Researcher: The target is a helix-hairpin-helix domain-containing protein from Ectothiorhodospiraceae, possibly just one domain of it: MITELGRSAWKGLACVLLLALTTTMAQAQDATVDINTASADELAQIIIGVGIKKAQAIVEWREQNGSFSSIDELVQVKGIGIKTVDKNRDRLRASPSSADDANTEASSGTSN

The starting binder is a nanobody, numbered sequentially along its chain: QVQLQESGGGLVQAGGSLRVSCAASGRPLSSYVVAWFRQAPGKEREFLAAMLIGGKTKYGDSVRGRFTISRDYAKNSVDLQLDGLRPEDTAVYYCAAALHIFRYDDEEDYDYWGQGTQVTVSS

Folding the sequences together gives this model.
Amino acid sequence: MITELGRSAWKGLACVLLLALTTTMAQAQDATVDINTASADELAQIIIGVGIKKAQAIVEWREQNGSFSSIDELVQVKGIGIKTVDKNRDRLRASPSSADDANTEASSGTSN
Amino acid sequence: QVQLQESGGGLVQAGGSLRVSCAASGRPLSSYVVAWFRQAPGKEREFLAAMLIGGKTKYGDSVRGRFTISRDYAKNSVDLQLDGLRPEDTAVYYCAAALHIFRYDDEEDYDYWGQGTQVTVSS
């Protein structure tokens, strides 16, 4: 009787601890945002120092100029400087997109 | 802040090649979006090519496959190789730079301009 209750309670505590550890590890991982796919609202929520107007500028920039190849390319968006990028490096991704960057592939030609 | 100087223009026969160079003083061009434009007599200024921050390149449709933009870190320059030149390519070629752009092909987005270098293509 007591052994059965102790075993069940102990197994329940171990499961809760394992779930708590995985939840803590997930919360400890940086929230990241993909600058090539995220909405302006998501960008504004995640990127420190970027409000909705600057987030809209990021979205408009990639629509006009093609996807970003790295997070460093954000510095070319008006209102975003290197200090903002540096603050957010662990929050940012730039997923590759080859579909709309035909200009880039042509530039790898054989000129001097 | 940054000062741009174009060089490498001149007279060339049709079908020939030239290399125009945009050298900077003051700051490294790798921190800027750098673009090449040209203006022929009586025409609007035309976008040719851009080197984005991070090294991505963009080309205007009229010059794709003939012109190649590249960077020389040692010379702090962004160069444009002009191949298969035609009389219609005769223009003043301008280098431009900006820390920030809205559109890479919009001349109004560029803050710093060189004086231009003349390219003349004879038939």

Where does it sit?

Modeller: Its CDR2 and CDR3 loops meet the target's helical residues E60, W61, Q64, N65, V75 and Q76, and the loops at S67–S69 and V77–I80. All structures and outcomes here are computed predictions, with no affinity measured.

Researcher: What happens with R103→Y in the binder's CDR3?

Modeller: R103 hydrogen-bonds to the target's Q64 and rests against it. With tyrosine, the modelled interface deteriorates. The variant has no reliable pose, but a rigid ring may follow Q64 less easily than a flexible arginine.

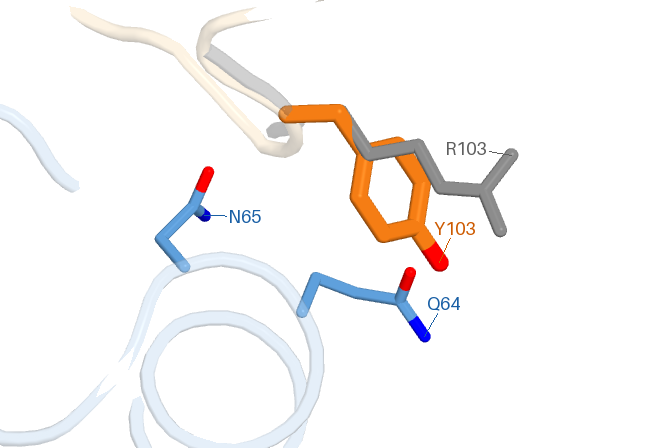
R103→Y laid onto the earlier design's pose near Q64 and N65, with the old side chain gray, the new one orange and target residues blue. Here and below, any dashes link polar atoms that lie close in one sampled model; some don't hold up in repeat predictions, and the text doesn't count them.

Researcher: And K56→R, in CDR2?

Modeller: K56 hydrogen-bonds to the target's S69 and the backbone of S67. The modelled interface holds about level, so the baseline, the best design so far, stays. Both residues are positive hydrogen-bond donors, though arginine's contacts here are uncertain.

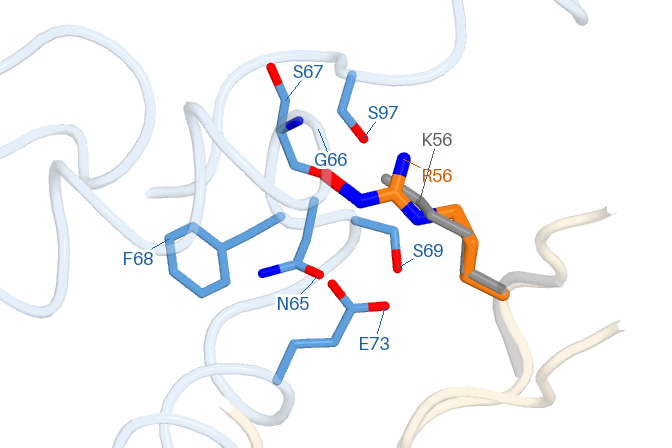
K56→R near the target's N65–S69 and E73.

Researcher: What about H100→Q, in CDR3?

Modeller: H100 hydrogen-bonds to the target backbone at V75, V77 and I80, and lies against V77 and K78. This swap improves the modelled interface and enters the baseline. Glutamine keeps those contacts, adds a backbone bond at G79 and packs against Q76. Its flexible amide probably fits the loop's backbone better than a ring does.

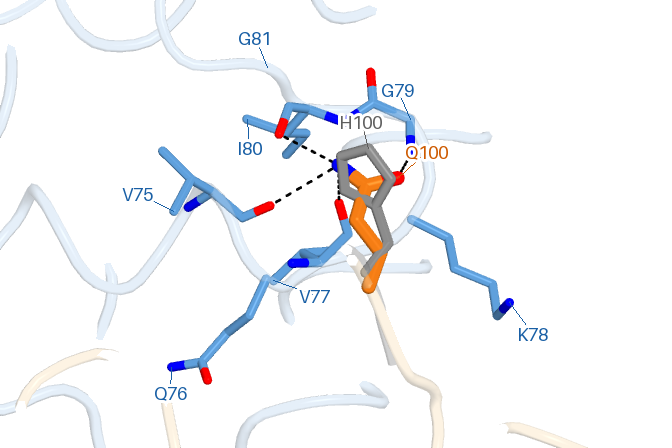
H100→Q beside the target's V75–G81.

Researcher: With Q100 in place, how does R103→Y fare?

Modeller: R103 now simply leans on the target's Q64. The modelled interface deteriorates sharply, leaving no trustworthy pose. Since arginine has no hydrogen bond to lose here, its shape or charge may be what matters.

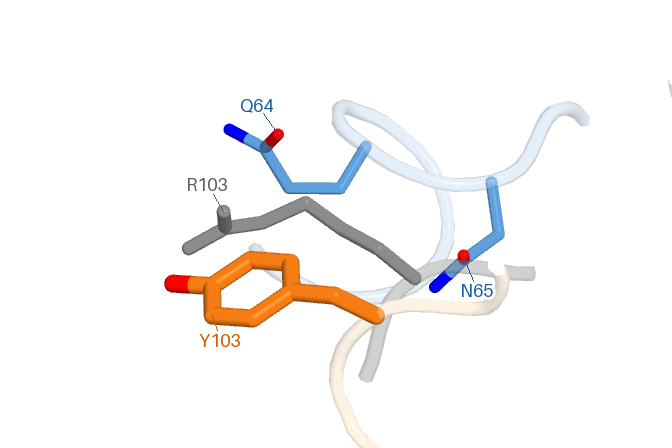
R103→Y beside the target's Q64 and N65.

Researcher: And K56→R on this baseline?

Modeller: K56 bonds to the target's S67 backbone and S69, and now forms salt bridges with E73 and D101. The modelled interface deteriorates. Arginine retains everything except the D101 bridge, a loss that may explain the result.

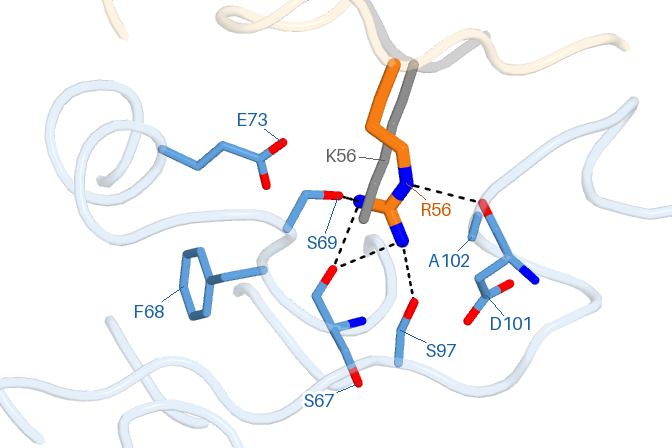
K56→R near the target's S67, S69, E73 and D101.

Researcher: What does K58→A do?

Modeller: This CDR2 lysine donates a hydrogen bond to the target's N65 backbone. There is a large deterioration in the modelled interface, and the pose becomes uncertain. Alanine cannot make that bond, and it also removes a positive charge, so either loss could contribute.

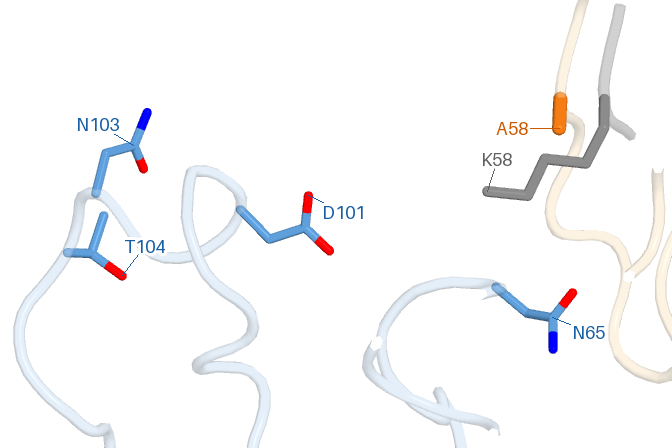
K58→A near the target's N65, D101, N103 and T104.

Researcher: Next door, Y59→H?

Modeller: The binder's Y59 only grazes the target's N103. The modelled interface is essentially unchanged, and the swap is not kept. Histidine just brushes the target's E105, suggesting that neither ring contributes much.

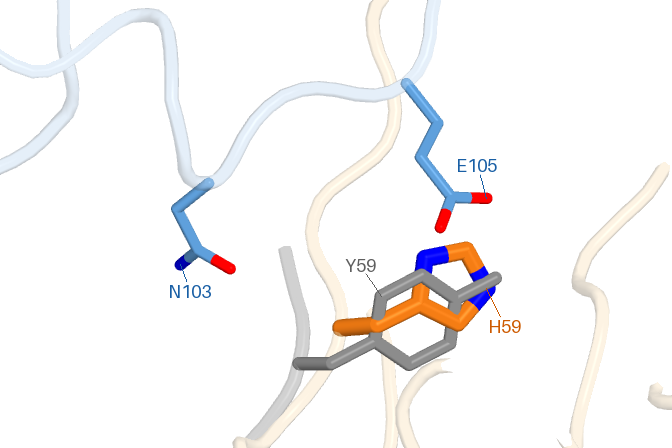
Y59→H near the target's N103 and E105.

Researcher: How about L52→G, also in CDR2?

Modeller: L52 sits against the target's W61. With glycine, the modelled interface deteriorates markedly, and no dependable pose emerges. Removing the side chain probably uncovers the tryptophan's hydrophobic surface and may loosen the binder's loop.

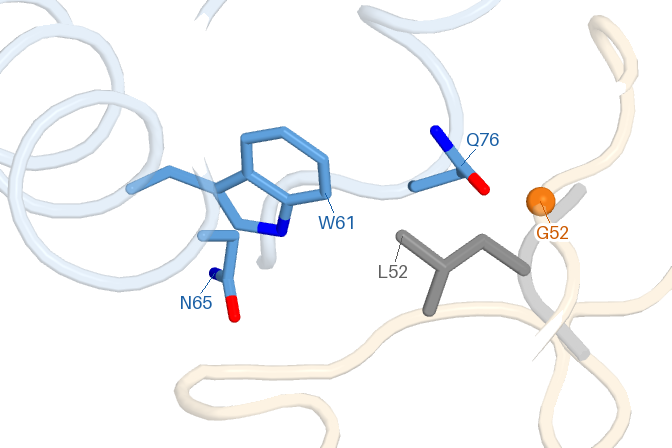
L52→G near the target's W61, N65 and Q76.

Researcher: Back in CDR3, Y104→R?

Modeller: Y104 packs against the target's N65 and hydrogen-bonds to it through the binder's backbone. The modelled interface deteriorates badly. Without a reliable pose, I can only infer that a flexible, charged chain replaces the ring's flat surface poorly.

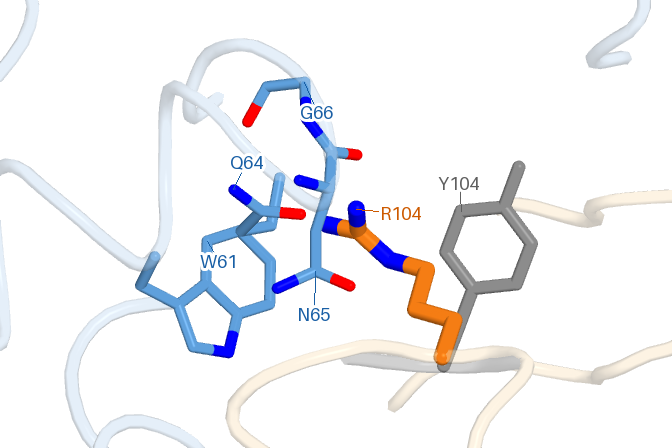
Y104→R laid onto the earlier design's pose near the target's W61 and Q64–G66.

Researcher: What if the binder takes Q100→E?

Modeller: Q100 bonds to the target backbone at V75, V77, G79 and I80, and nestles against Q76, V77 and K78. A steep deterioration of the modelled interface follows, with no settled pose. Glutamate has nearly the same shape, but its side chain cannot donate hydrogen bonds, and its charge would probably face backbone carbonyl oxygens.

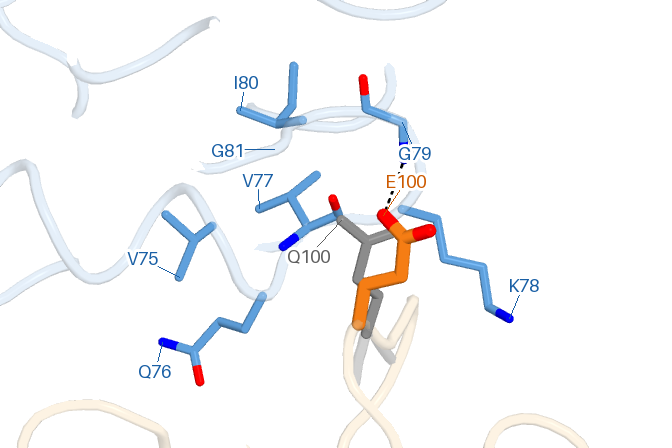
Q100→E beside the target's V75–G81.

Researcher: And Q100→R?

Modeller: It replaces the same glutamine, held by the target's V75–I80 backbone. The modelled interface again deteriorates greatly, and the pose is unresolved. Arginine can donate hydrogen bonds, so that alone seems insufficient. It may be too long, or be repelled by the target's K78.

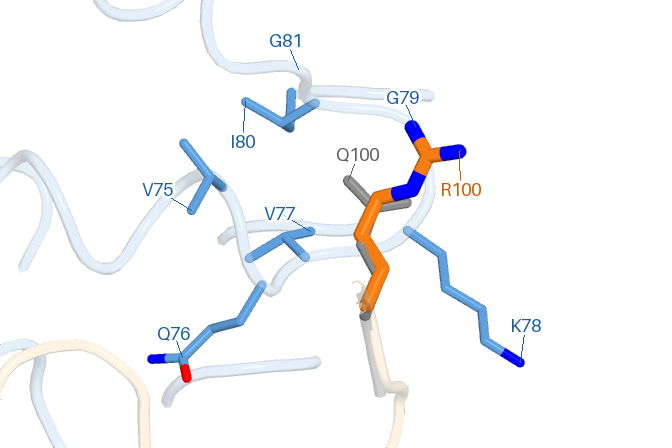
Q100→R beside the target's V75–G81.

Researcher: What comes of Y104→G?

Modeller: This removes the ring lying on the target's N65. The modelled interface deteriorates, though less than with arginine, and the placement is uncertain. Glycine could still make the backbone bond, so the ring probably supplies useful packing or steadies CDR3.

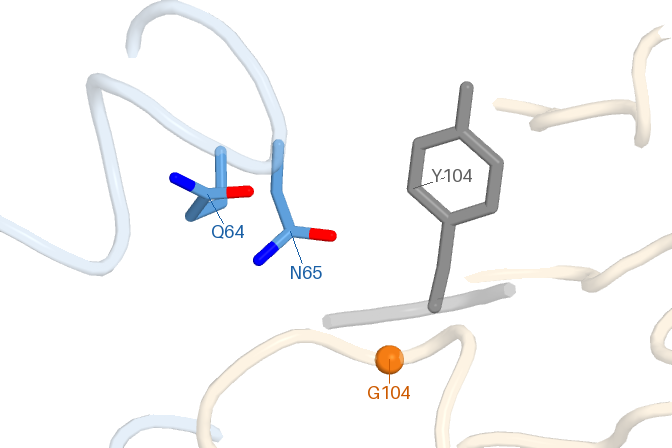
Y104→G beside the target's Q64 and N65.

Researcher: And L52→F?

Modeller: The leucine's contact is with the target's W61. Here the modelled interface improves, and F52 joins the baseline. Phenylalanine touches N65 and Q76 as well as W61, so its broader surface probably fills the space better.

Its neighbours adjust too. The binder's K56 gains bonds to the target's N65 and G66 backbone but releases S69. The binder's I53 leaves the target's V75, and K58 loses its bond to N65, so that particular bond appears dispensable in this setting.

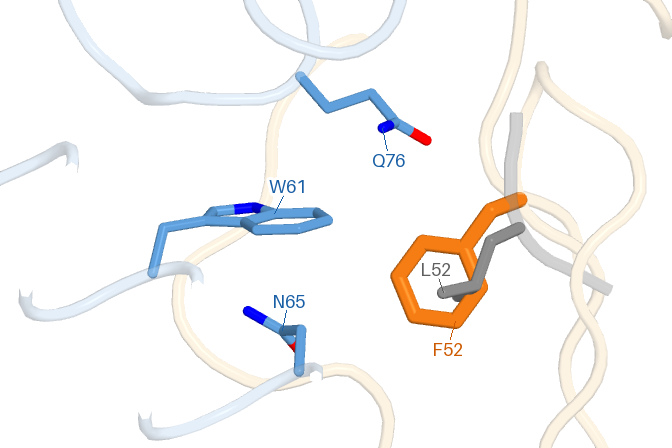
L52→F among the target's W61, N65 and Q76.

Researcher: With F52 present, what does K56→R do?

Modeller: K56 now bonds to the target backbone at N65, G66 and S67, with no salt bridge. The modelled interface improves substantially, and R56 is carried forward. Arginine gives up G66, keeps N65 and S67, and forms a salt bridge with E73. Its broad guanidinium group can apparently span backbone and acid together. Earlier, with L52, the swap brought no gain, so its value seems to depend on the arrangement around F52.

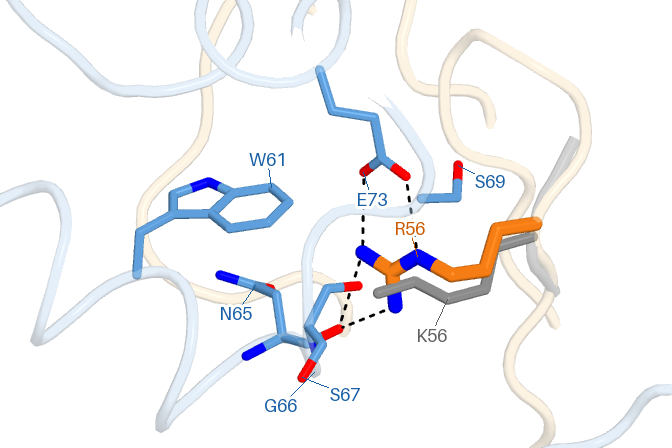
K56→R near the target's W61, N65–S67, S69 and E73.

Researcher: How does R103→D turn out?

Modeller: R103 still rests on the target's Q64. Aspartate makes the modelled interface deteriorate severely, with no credible pose. It shortens the side chain and reverses the charge at a site that includes the target's acidic E60. As with tyrosine, losing a long, positive side chain may be the cost, though the contacts don't settle it.

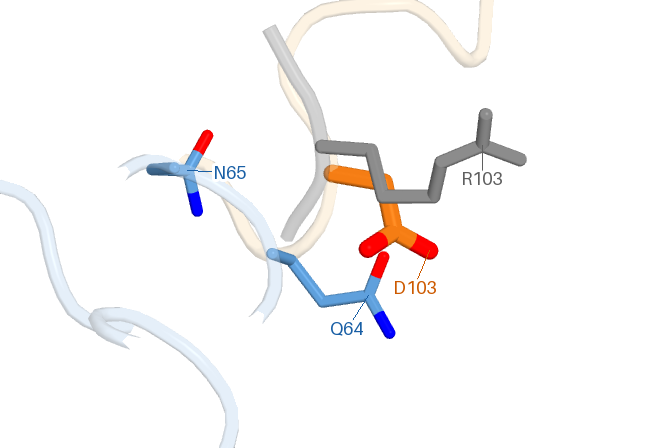
R103→D beside the target's Q64 and N65.

Researcher: And P28→T, in CDR1?

Modeller: P28 has no consistent contact with the target. The modelled interface stays much the same, as does the baseline. Threonine makes no lasting contact either, which fits a position outside the interface.

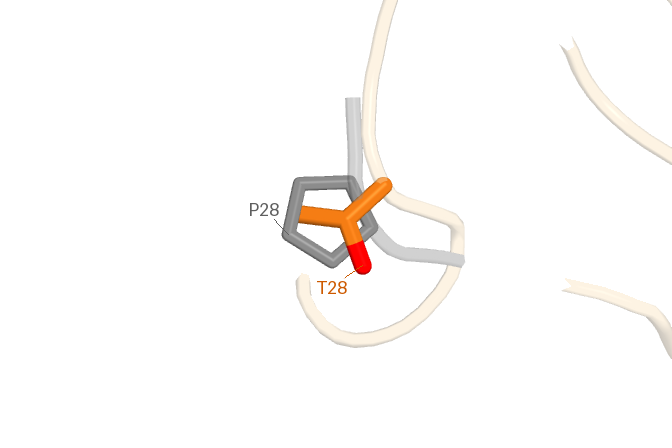
P28→T, with no target residue close enough to be drawn.

Researcher: Which design is best overall?

Modeller: The one combining H100→Q, L52→F and K56→R. Its modelled interface is greatly improved over the start and is predicted with confidence: QVQLQESGGGLVQAGGSLRVSCAASGRPLSSYVVAWFRQAPGKEREFLAAMFIGGRTKYGDSVRGRFTISRDYAKNSVDLQLDGLRPEDTAVYYCAAALQIFRYDDEEDYDYWGQGTQVTVSS

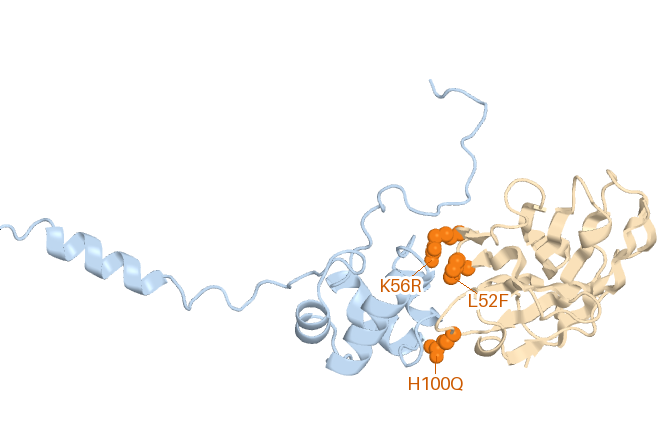
The whole final complex, with the target pale blue, the binder pale orange and side chains that differ from the start as orange spheres.

Researcher: So what does this target want from a binder?

Modeller: The predictions favor a broad hydrophobic ring at binder position 52, covering the target's W61, N65 and Q76. Alongside that phenylalanine, they favor arginine at 56, linking the target backbone to E73. At 100 they prefer glutamine, a neutral hydrogen-bond donor that fits the target's V75–I80 stretch.

They also favor keeping the binder's R103 against Q64, Y104 against N65, and K58, although that lysine's final role is unclear. The binder's V33 and I53 pack against Q76, while the backbones of I53, I101, F102 and Y104 bond to Q76, W61 or N65. Swaps at 33, 53, 101 and 102 are untested.

The swaps to avoid are glycine at 52, alanine at 58, glutamate or arginine at 100, tyrosine or aspartate at 103, and glycine or arginine at 104. Those tried at 28 and 59 make little predicted difference.